Target, the co-chaperone Hsc20 from Anaplasmataceae: MYKDYFSLFKLKPQFSINMQTLEQNYIALQSNYHPDLFSLKLEKKLALDTITEINKAYQTLKSSIKRAEYLLEIKGITTNKNDINILEEIFNIQESNSIDLQNQILLSTKAMENAFSVEDFNEAAKQVVRLKYLKKIQEDRSITSCN

Starting binder, a nanobody (VHH): EVQLVESGGGLVQPGGSLRLSCAASGFIFGNYFMYWVRQAPGKGLEWVATIKWDGSEKYYVDSVKGRFTISRDNAKKSLYLQMNSLRAEDTAVYYCARPIIGYDSSSGRPILAFYRGQGTLVTVSS

Predicted starting complex, target first:
Amino acid sequence: MYKDYFSLFKLKPQFSINMQTLEQNYIALQSNYHPDLFSLKLEKKLALDTITEINKAYQTLKSSIKRAEYLLEIKGITTNKNDINILEEIFNIQESNSIDLQNQILLSTKAMENAFSVEDFNEAAKQVVRLKYLKKIQEDRSITSCN
Amino acid sequence: EVQLVESGGGLVQPGGSLRLSCAASGFIFGNYFMYWVRQAPGKGLEWVATIKWDGSEKYYVDSVKGRFTISRDNAKKSLYLQMNSLRAEDTAVYYCARPIIGYDSSSGRPILAFYRGQGTLVTVSS
């Protein structure tokens, strides 16, 4: 009986997870809930909705940022998208002409991983917010470069 | 623990309306499909309506299409069923439900079940 996305895939609720275990359990769940395995209309509908839910859970845990956000949410830790110190840093990075972005993403990623490893969930929450903004800048710059 | 508490049932005449509510707790409400199911006297459970976790998709059994509307408020962790143009055949205990996902190792089959509340009785009678 599953109480969160980690337990759905037989994982402990922690940031560091075995990706092979995630993939193997995802495939098994997909196979077990294929709608062709059921004859009743309600059962087919439940199977389809269940597959959709399993896919959402898989995509959440597969992504390190989404996994981090989800883990903080189930631990009751609120992320602050409007943290003034983070917003000021992000504004300065956006205005920079330099290529510091990749290094900033690396630093935040390592800080987030370390914060989870020592169970500093408040620091993890700050780094998750910072990483989301940095990734947004990276995406925006990619689109502009293609033009 | 998962808790679902239905309310809003009662006695109503044919053609009348009722709005059912469900208060959810013990899980992240906004991550799950939610269902209304019903059980008429002497009958099995019947699916009535389903709503996707973000409210973007809604599905109904044919017998209630155009008369019933499922909705949710994720901030309030609440599920609703607006029932209009009620008929005698809508008489049932209505349950708010969240599907259980799992595998029964003893049978080798996936679990097709749901958490549900105590239900709320809707009686449509003249």

The site on Hsc20 is mostly helical. It includes Y5, N32 and Y33, a run of hydrophobic, polar and charged residues from L42 to K56, and a patch around Y70 and E73, while loops supply M1, Y2 and F38. The nanobody meets it with its three binding loops, CDR1 to CDR3, and a little framework. Residues are numbered sequentially along each chain, not by an antibody scheme. All structures and outcomes here are computed, and only experiments could confirm them.

Round 1. What happens when the binder changes Y to I at position 32 in CDR1 and I to K at position 101 in CDR3?

Result: The variant ranks lower, so the starting sequence remains the working design. Binder Y32 rests against target Y2 and E53, while I101 sits among target Y2, L8, Y33, T50, E53 and I54. The variant has no reliably predicted placement, so its contacts are unknown. Putting a charge in largely nonpolar surroundings may be costly, but so may losing the ring at 32.

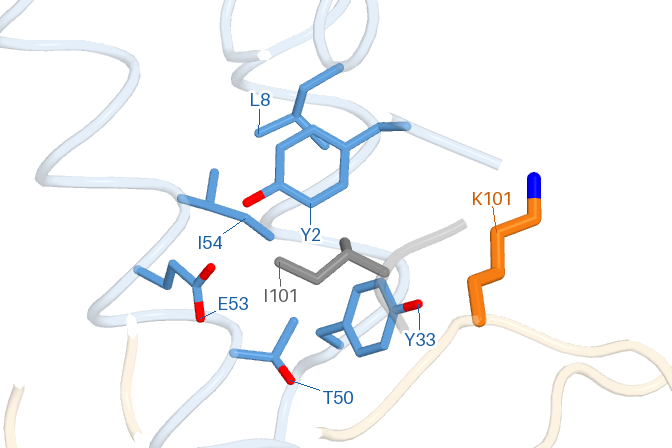
I to K at position 101, overlaid on the earlier pose, with the old side chain gray, the new one orange and target Y2, L8, Y33, T50, E53 and I54 blue. Dashes in these pictures mark polar contacts in a single prediction; only those that persist from model to model count as bonds in the text.

Round 2. How does the design fare with I to L at position 111 and L to G at position 112, both in CDR3?

Result: It is inferior by the score, and neither change is kept. Binder I111 makes a backbone hydrogen bond to target Y33, and L112 lies against target F38 and E43. How the variant would sit is uncertain. Glycine removes a hydrophobic side chain and adds flexibility, which could unsettle the neighboring bond, though the two changes cannot be judged separately.

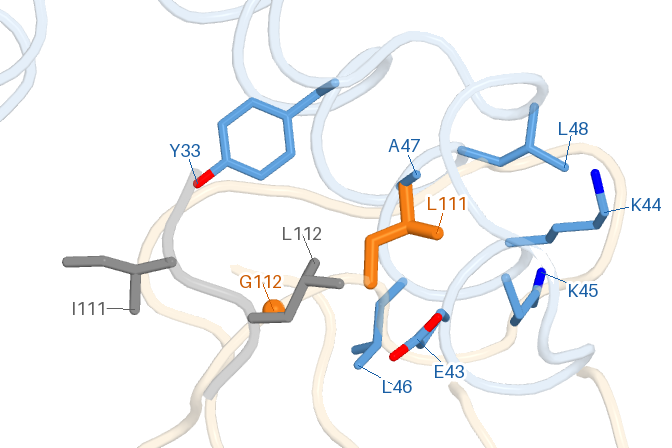
L to G at position 112 and I to L at position 111, overlaid on the earlier pose near target Y33 and E43 to L48.

Round 3. What comes of two CDR1 changes, N to V at position 31 and F to I at position 33?

Result: The pair ranks lower and is dropped. In the working design, binder N31 touches target Y5, and the F33 ring lies across target D49 and T52. The variant yields no dependable binding geometry. Valine lacks asparagine's polar amide and isoleucine lacks a flat aromatic face, so either loss could matter.

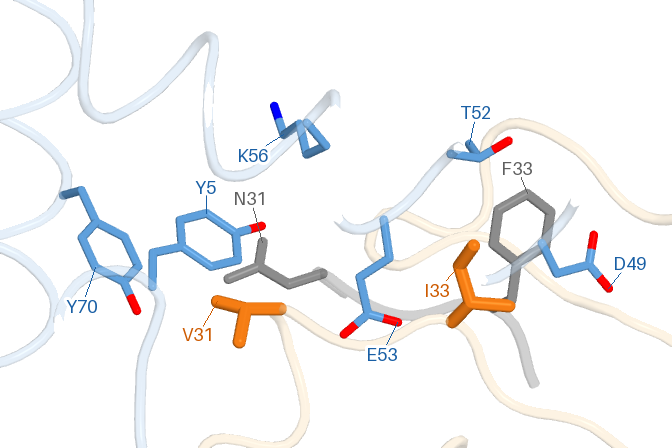
F to I at position 33 and N to V at position 31, beside target Y5, D49, T52, E53 and K56.

Round 4. What about N to L at position 31 with F to Y at position 33?

Result: This too ranks below the working design, which stands. With no trustworthy model of the complex, the fate of the contacts with target Y5, D49 and T52 is unknown. Leucine is near asparagine in size but nonpolar, while tyrosine keeps the ring and adds a hydroxyl that may lack room or a partner.

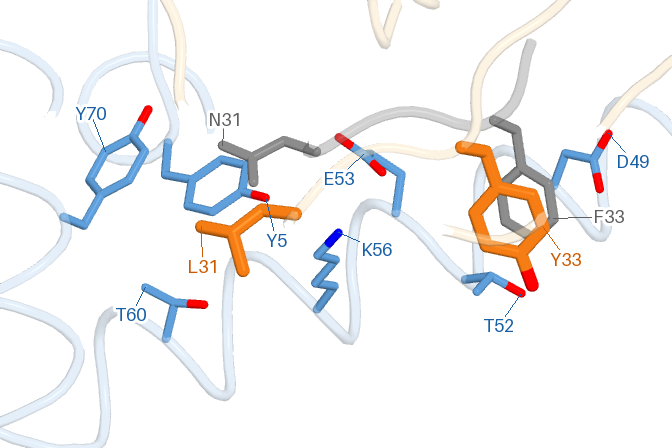
N to L at position 31 and F to Y at position 33, near target Y5, D49, T52, E53 and K56.

Round 5. Where does N to V at position 31 rank when paired with F to Y at position 33?

Result: It ranks lower, and the starting residues stay. Again the binder cannot be placed with confidence. Rounds 3 to 5 all put a hydrophobic residue where N31 meets target Y5, but all alter binder F33 as well, so they do not show which position is responsible.

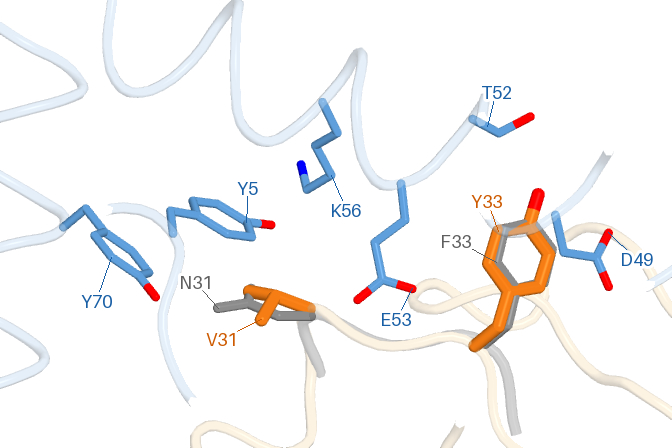
F to Y at position 33 and N to V at position 31, with target Y5, D49, T52, E53 and K56.

Round 6. What is the effect of Y to S at position 35 in CDR1 and W to Q at position 53 in CDR2?

Result: By the score the variant is inferior, and it is set aside. Binder Y35 presses on target L46 and D49 and hydrogen-bonds to D49, while W53 covers target T52 and K56. The new contacts cannot be determined. Serine is probably too short to reach D49, and glutamine offers much less surface than tryptophan.

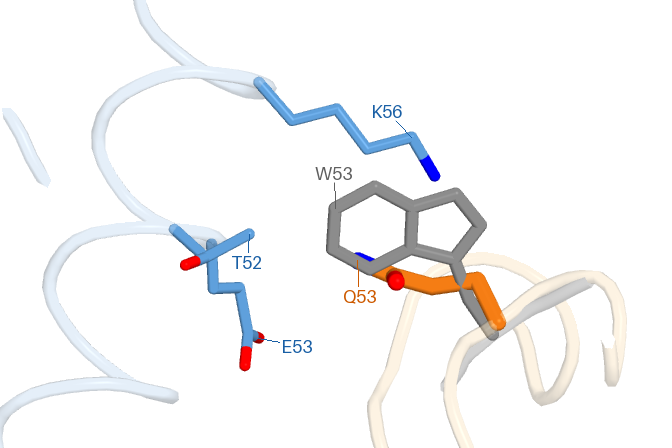
W to Q at position 53, overlaid on the earlier pose beside target T52, E53 and K56.

Round 7. How does a single CDR3 change, P to L at position 110, compare?

Result: Leucine ranks lower, so proline stays. Binder P110 nestles against target N32, Y33 and F38, whereas the variant has no well-defined placement. Proline restricts the backbone and fits well against aromatic rings, so leucine may sacrifice loop shape, fit or both.

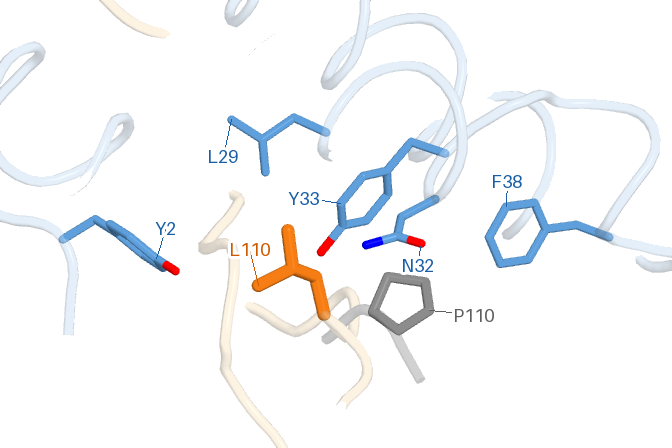
P to L at position 110, with target Y2, L29, N32, Y33 and F38.

Round 8. What does F to H at position 33 do on its own?

Result: The change is inferior by the score and is not kept. The prediction leaves open whether histidine lies on target D49 and T52 as phenylalanine does. Because nothing else changes, this round suggests that the larger, nonpolar ring suits the spot better, despite the nearby acidic residue.

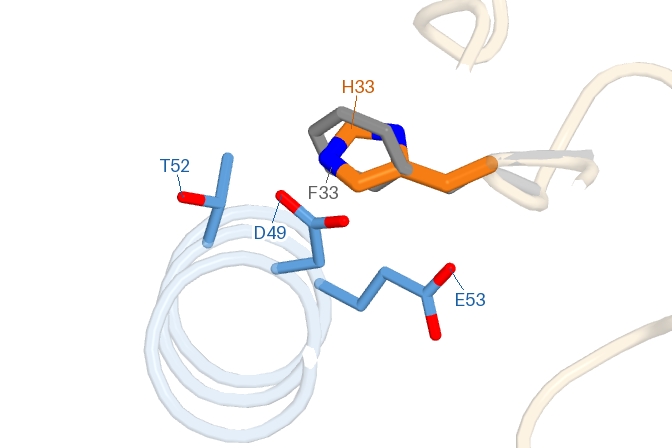
F to H at position 33, beside target D49, T52 and E53.

Round 9. What follows from P to L at position 99 and I to S at position 101, both in CDR3?

Result: The variant ranks far higher and becomes the working design. Binder L99 rests on target L46, as proline did. S101 only grazes target M1, Y2, Y33, T50 and E53, in the area where isoleucine was closely packed. Elsewhere, binder I28 gains contact with target Y70, and N31 gains a hydrogen bond to target Y5 and contact with K56.

Leucine may cover L46 better, or the small serine may relieve crowding and let CDR1 settle. The local contacts do not explain so large a gain, and neither change can take the credit alone.

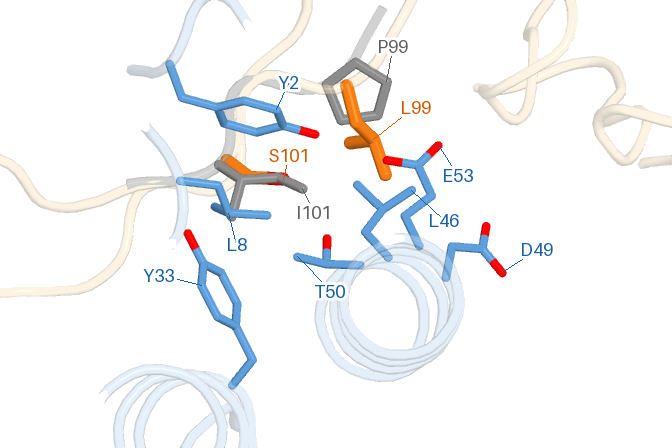
I to S at position 101 and P to L at position 99, among target Y2, Y33, L46, T50 and E53.

Round 10. How does this working design respond to Y to F at position 35 in CDR1 and I to Y at position 111 in CDR3?

Result: It ranks far lower, and both changes are discarded. Binder Y35 touches target L46 and hydrogen-bonds to D49, and I111 has its backbone bond to target Y33. No reliable arrangement emerges for the variant. Phenylalanine lacks the hydroxyl for the D49 bond, while a bulky ring at 111 might displace the loop.

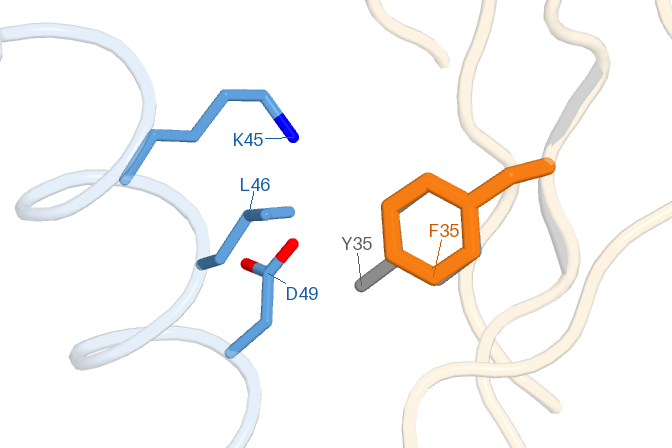
Y to F at position 35, overlaid on the earlier pose with target K45, L46 and D49.

Round 11. What happens with N to D at position 31 in CDR1 and Y to D at position 59 in CDR2?

Result: The pair is superior by the score and is carried forward. Binder Y59 simply leaned on target K45, whereas D59 forms a salt bridge with it. D31 retains the hydrogen bond to target Y5 and the contacts with Y5 and K56, although binder Y32 loses touch with target E53. The new charge pair is the likelier source of the gain, but this round alone cannot establish that.

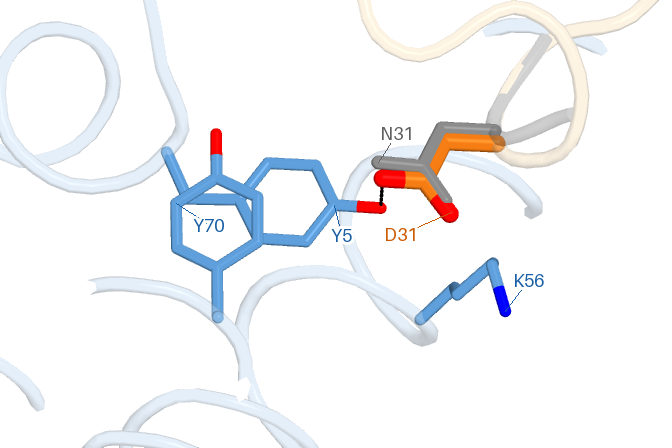
N to D at position 31, near target Y5, K56 and Y70.

Round 12. How does Y to F at position 35 fare by itself?

Result: It is far inferior by the score, so tyrosine remains. The variant cannot be positioned reliably, even though it keeps the ring that lay on target L46. Only a hydroxyl is removed, which points to the hydrogen bond with target D49 as an important anchor. The same loss could account for round 10 and may contribute in round 6.

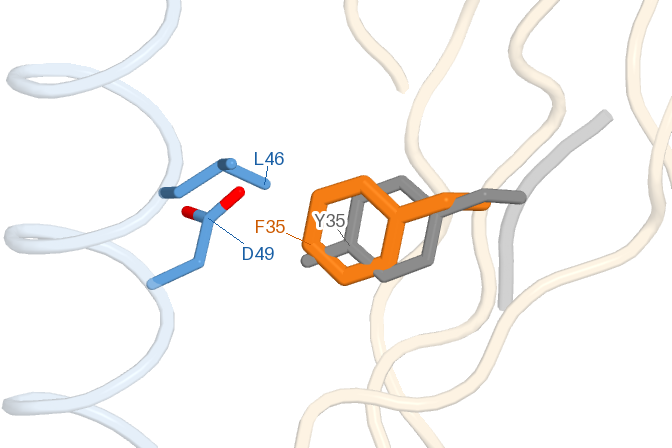
Y to F at position 35, beside target L46 and D49.

Round 13. What is the outcome of F to D at position 33 in CDR1 with Y to Q at position 103 in CDR3?

Result: This variant ranks far lower and is dropped. Binder F33 now lies across target D49, T52 and E53, with a backbone hydrogen bond to E53, and Y103 touches target K10 and L29. The variant's contacts are unresolved. An aspartate between two acidic residues would probably be repelled, though losing the ring at 103 may also count.

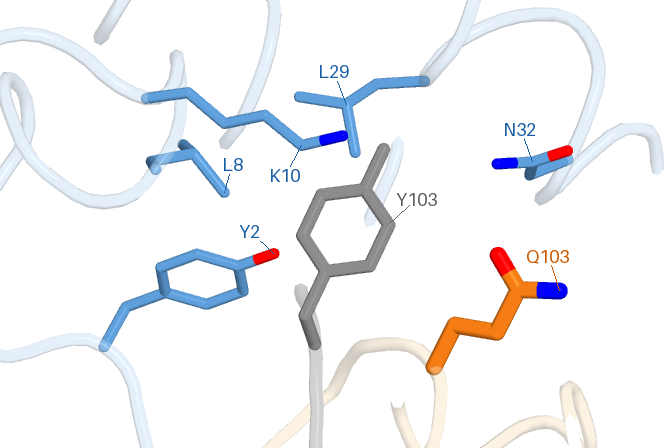
Y to Q at position 103, overlaid on the earlier pose near target Y2, L8, K10, L29 and N32.

Round 14. What does D to N at position 31, restoring the starting residue, do?

Result: The design ranks higher and becomes the working design. Both residues hydrogen-bond to target Y5 and touch Y5 and K56, and binder Y103 loses contact with target K10, so the contacts do not explain the preference. The sequence now differs from that of round 9 only by D59, which credits the gain in round 11 to that change.

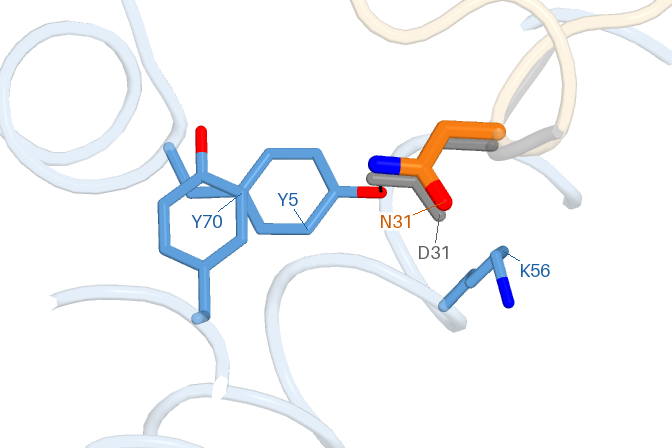
D to N at position 31, with target Y5, K56 and Y70.

Round 15. How do F to K at position 33 in CDR1 and W to Y at position 53 in CDR2 perform together?

Result: They are far inferior by the score and are not kept. Binder K33 forms a salt bridge with target D49 but gives up phenylalanine's contacts with T52 and E53, including the backbone bond. Y53 reaches only target K56, where tryptophan also covered T52 and E53.

Binder L99 gains contact with target D49, and S101 a hydrogen bond to E53, but binder V2, Y32 and W47 part from target M1, Y2 and L42, respectively. The new polar bonds apparently cannot repay the lost packing.

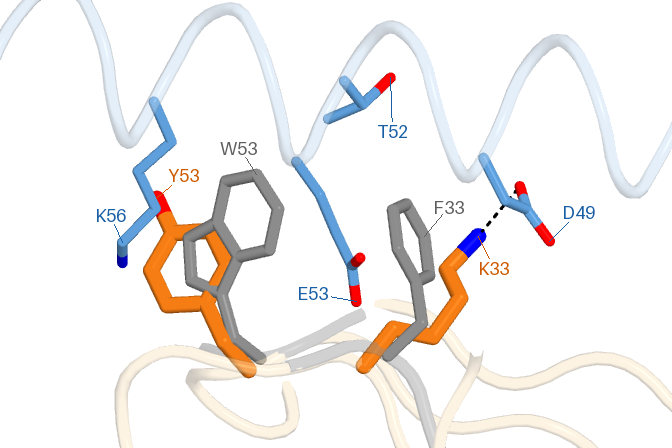
F to K at position 33 and W to Y at position 53, beside target D49, T52, E53 and K56.

The best design overall comes from round 14 and ranks far higher than the start, with a confidently modelled interface. It carries Y to D at position 59, P to L at position 99 and I to S at position 101.

Final sequence: EVQLVESGGGLVQPGGSLRLSCAASGFIFGNYFMYWVRQAPGKGLEWVATIKWDGSEKDYVDSVKGRFTISRDNAKKSLYLQMNSLRAEDTAVYYCARLISGYDSSSGRPILAFYRGQGTLVTVSS

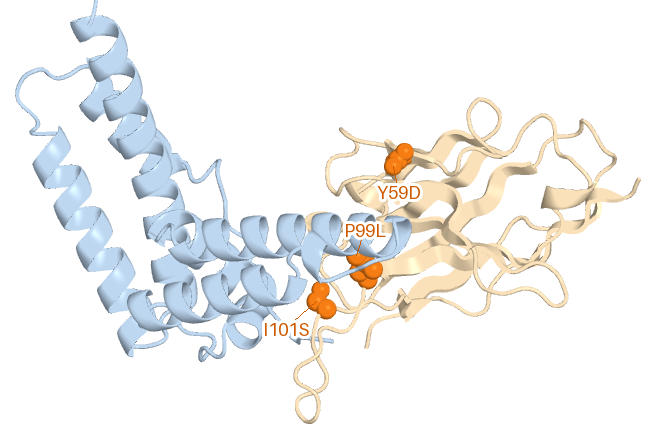
The whole final complex, with the target pale blue, the binder pale orange and the side chains that differ from the start as orange spheres.

Against Hsc20, the predictions favor a binder that lays aromatic side chains along the target helix from L46 to K56. Binder Y35 supplies a hydroxyl for target D49, while F33 and W53 cover T52 and E53, although W53 is never changed alone. They also favor an acidic residue at binder position 59 opposite target K45, and neutral asparagine over aspartate at 31 beside target Y5. In CDR3, they favor L99 on target L46 together with a small serine at 101, plus P110 and a hydrophobic L112 against target Y33 and F38, though the evidence for L112 also comes from a paired change.

The predictions argue against removing the hydroxyl at 35, replacing proline with leucine at 110, or giving up phenylalanine at 33, where every variant tried ranks lower. Charge pairing helps at target K45, but a salt bridge that comes at the cost of broad aromatic packing appears to be a poor trade.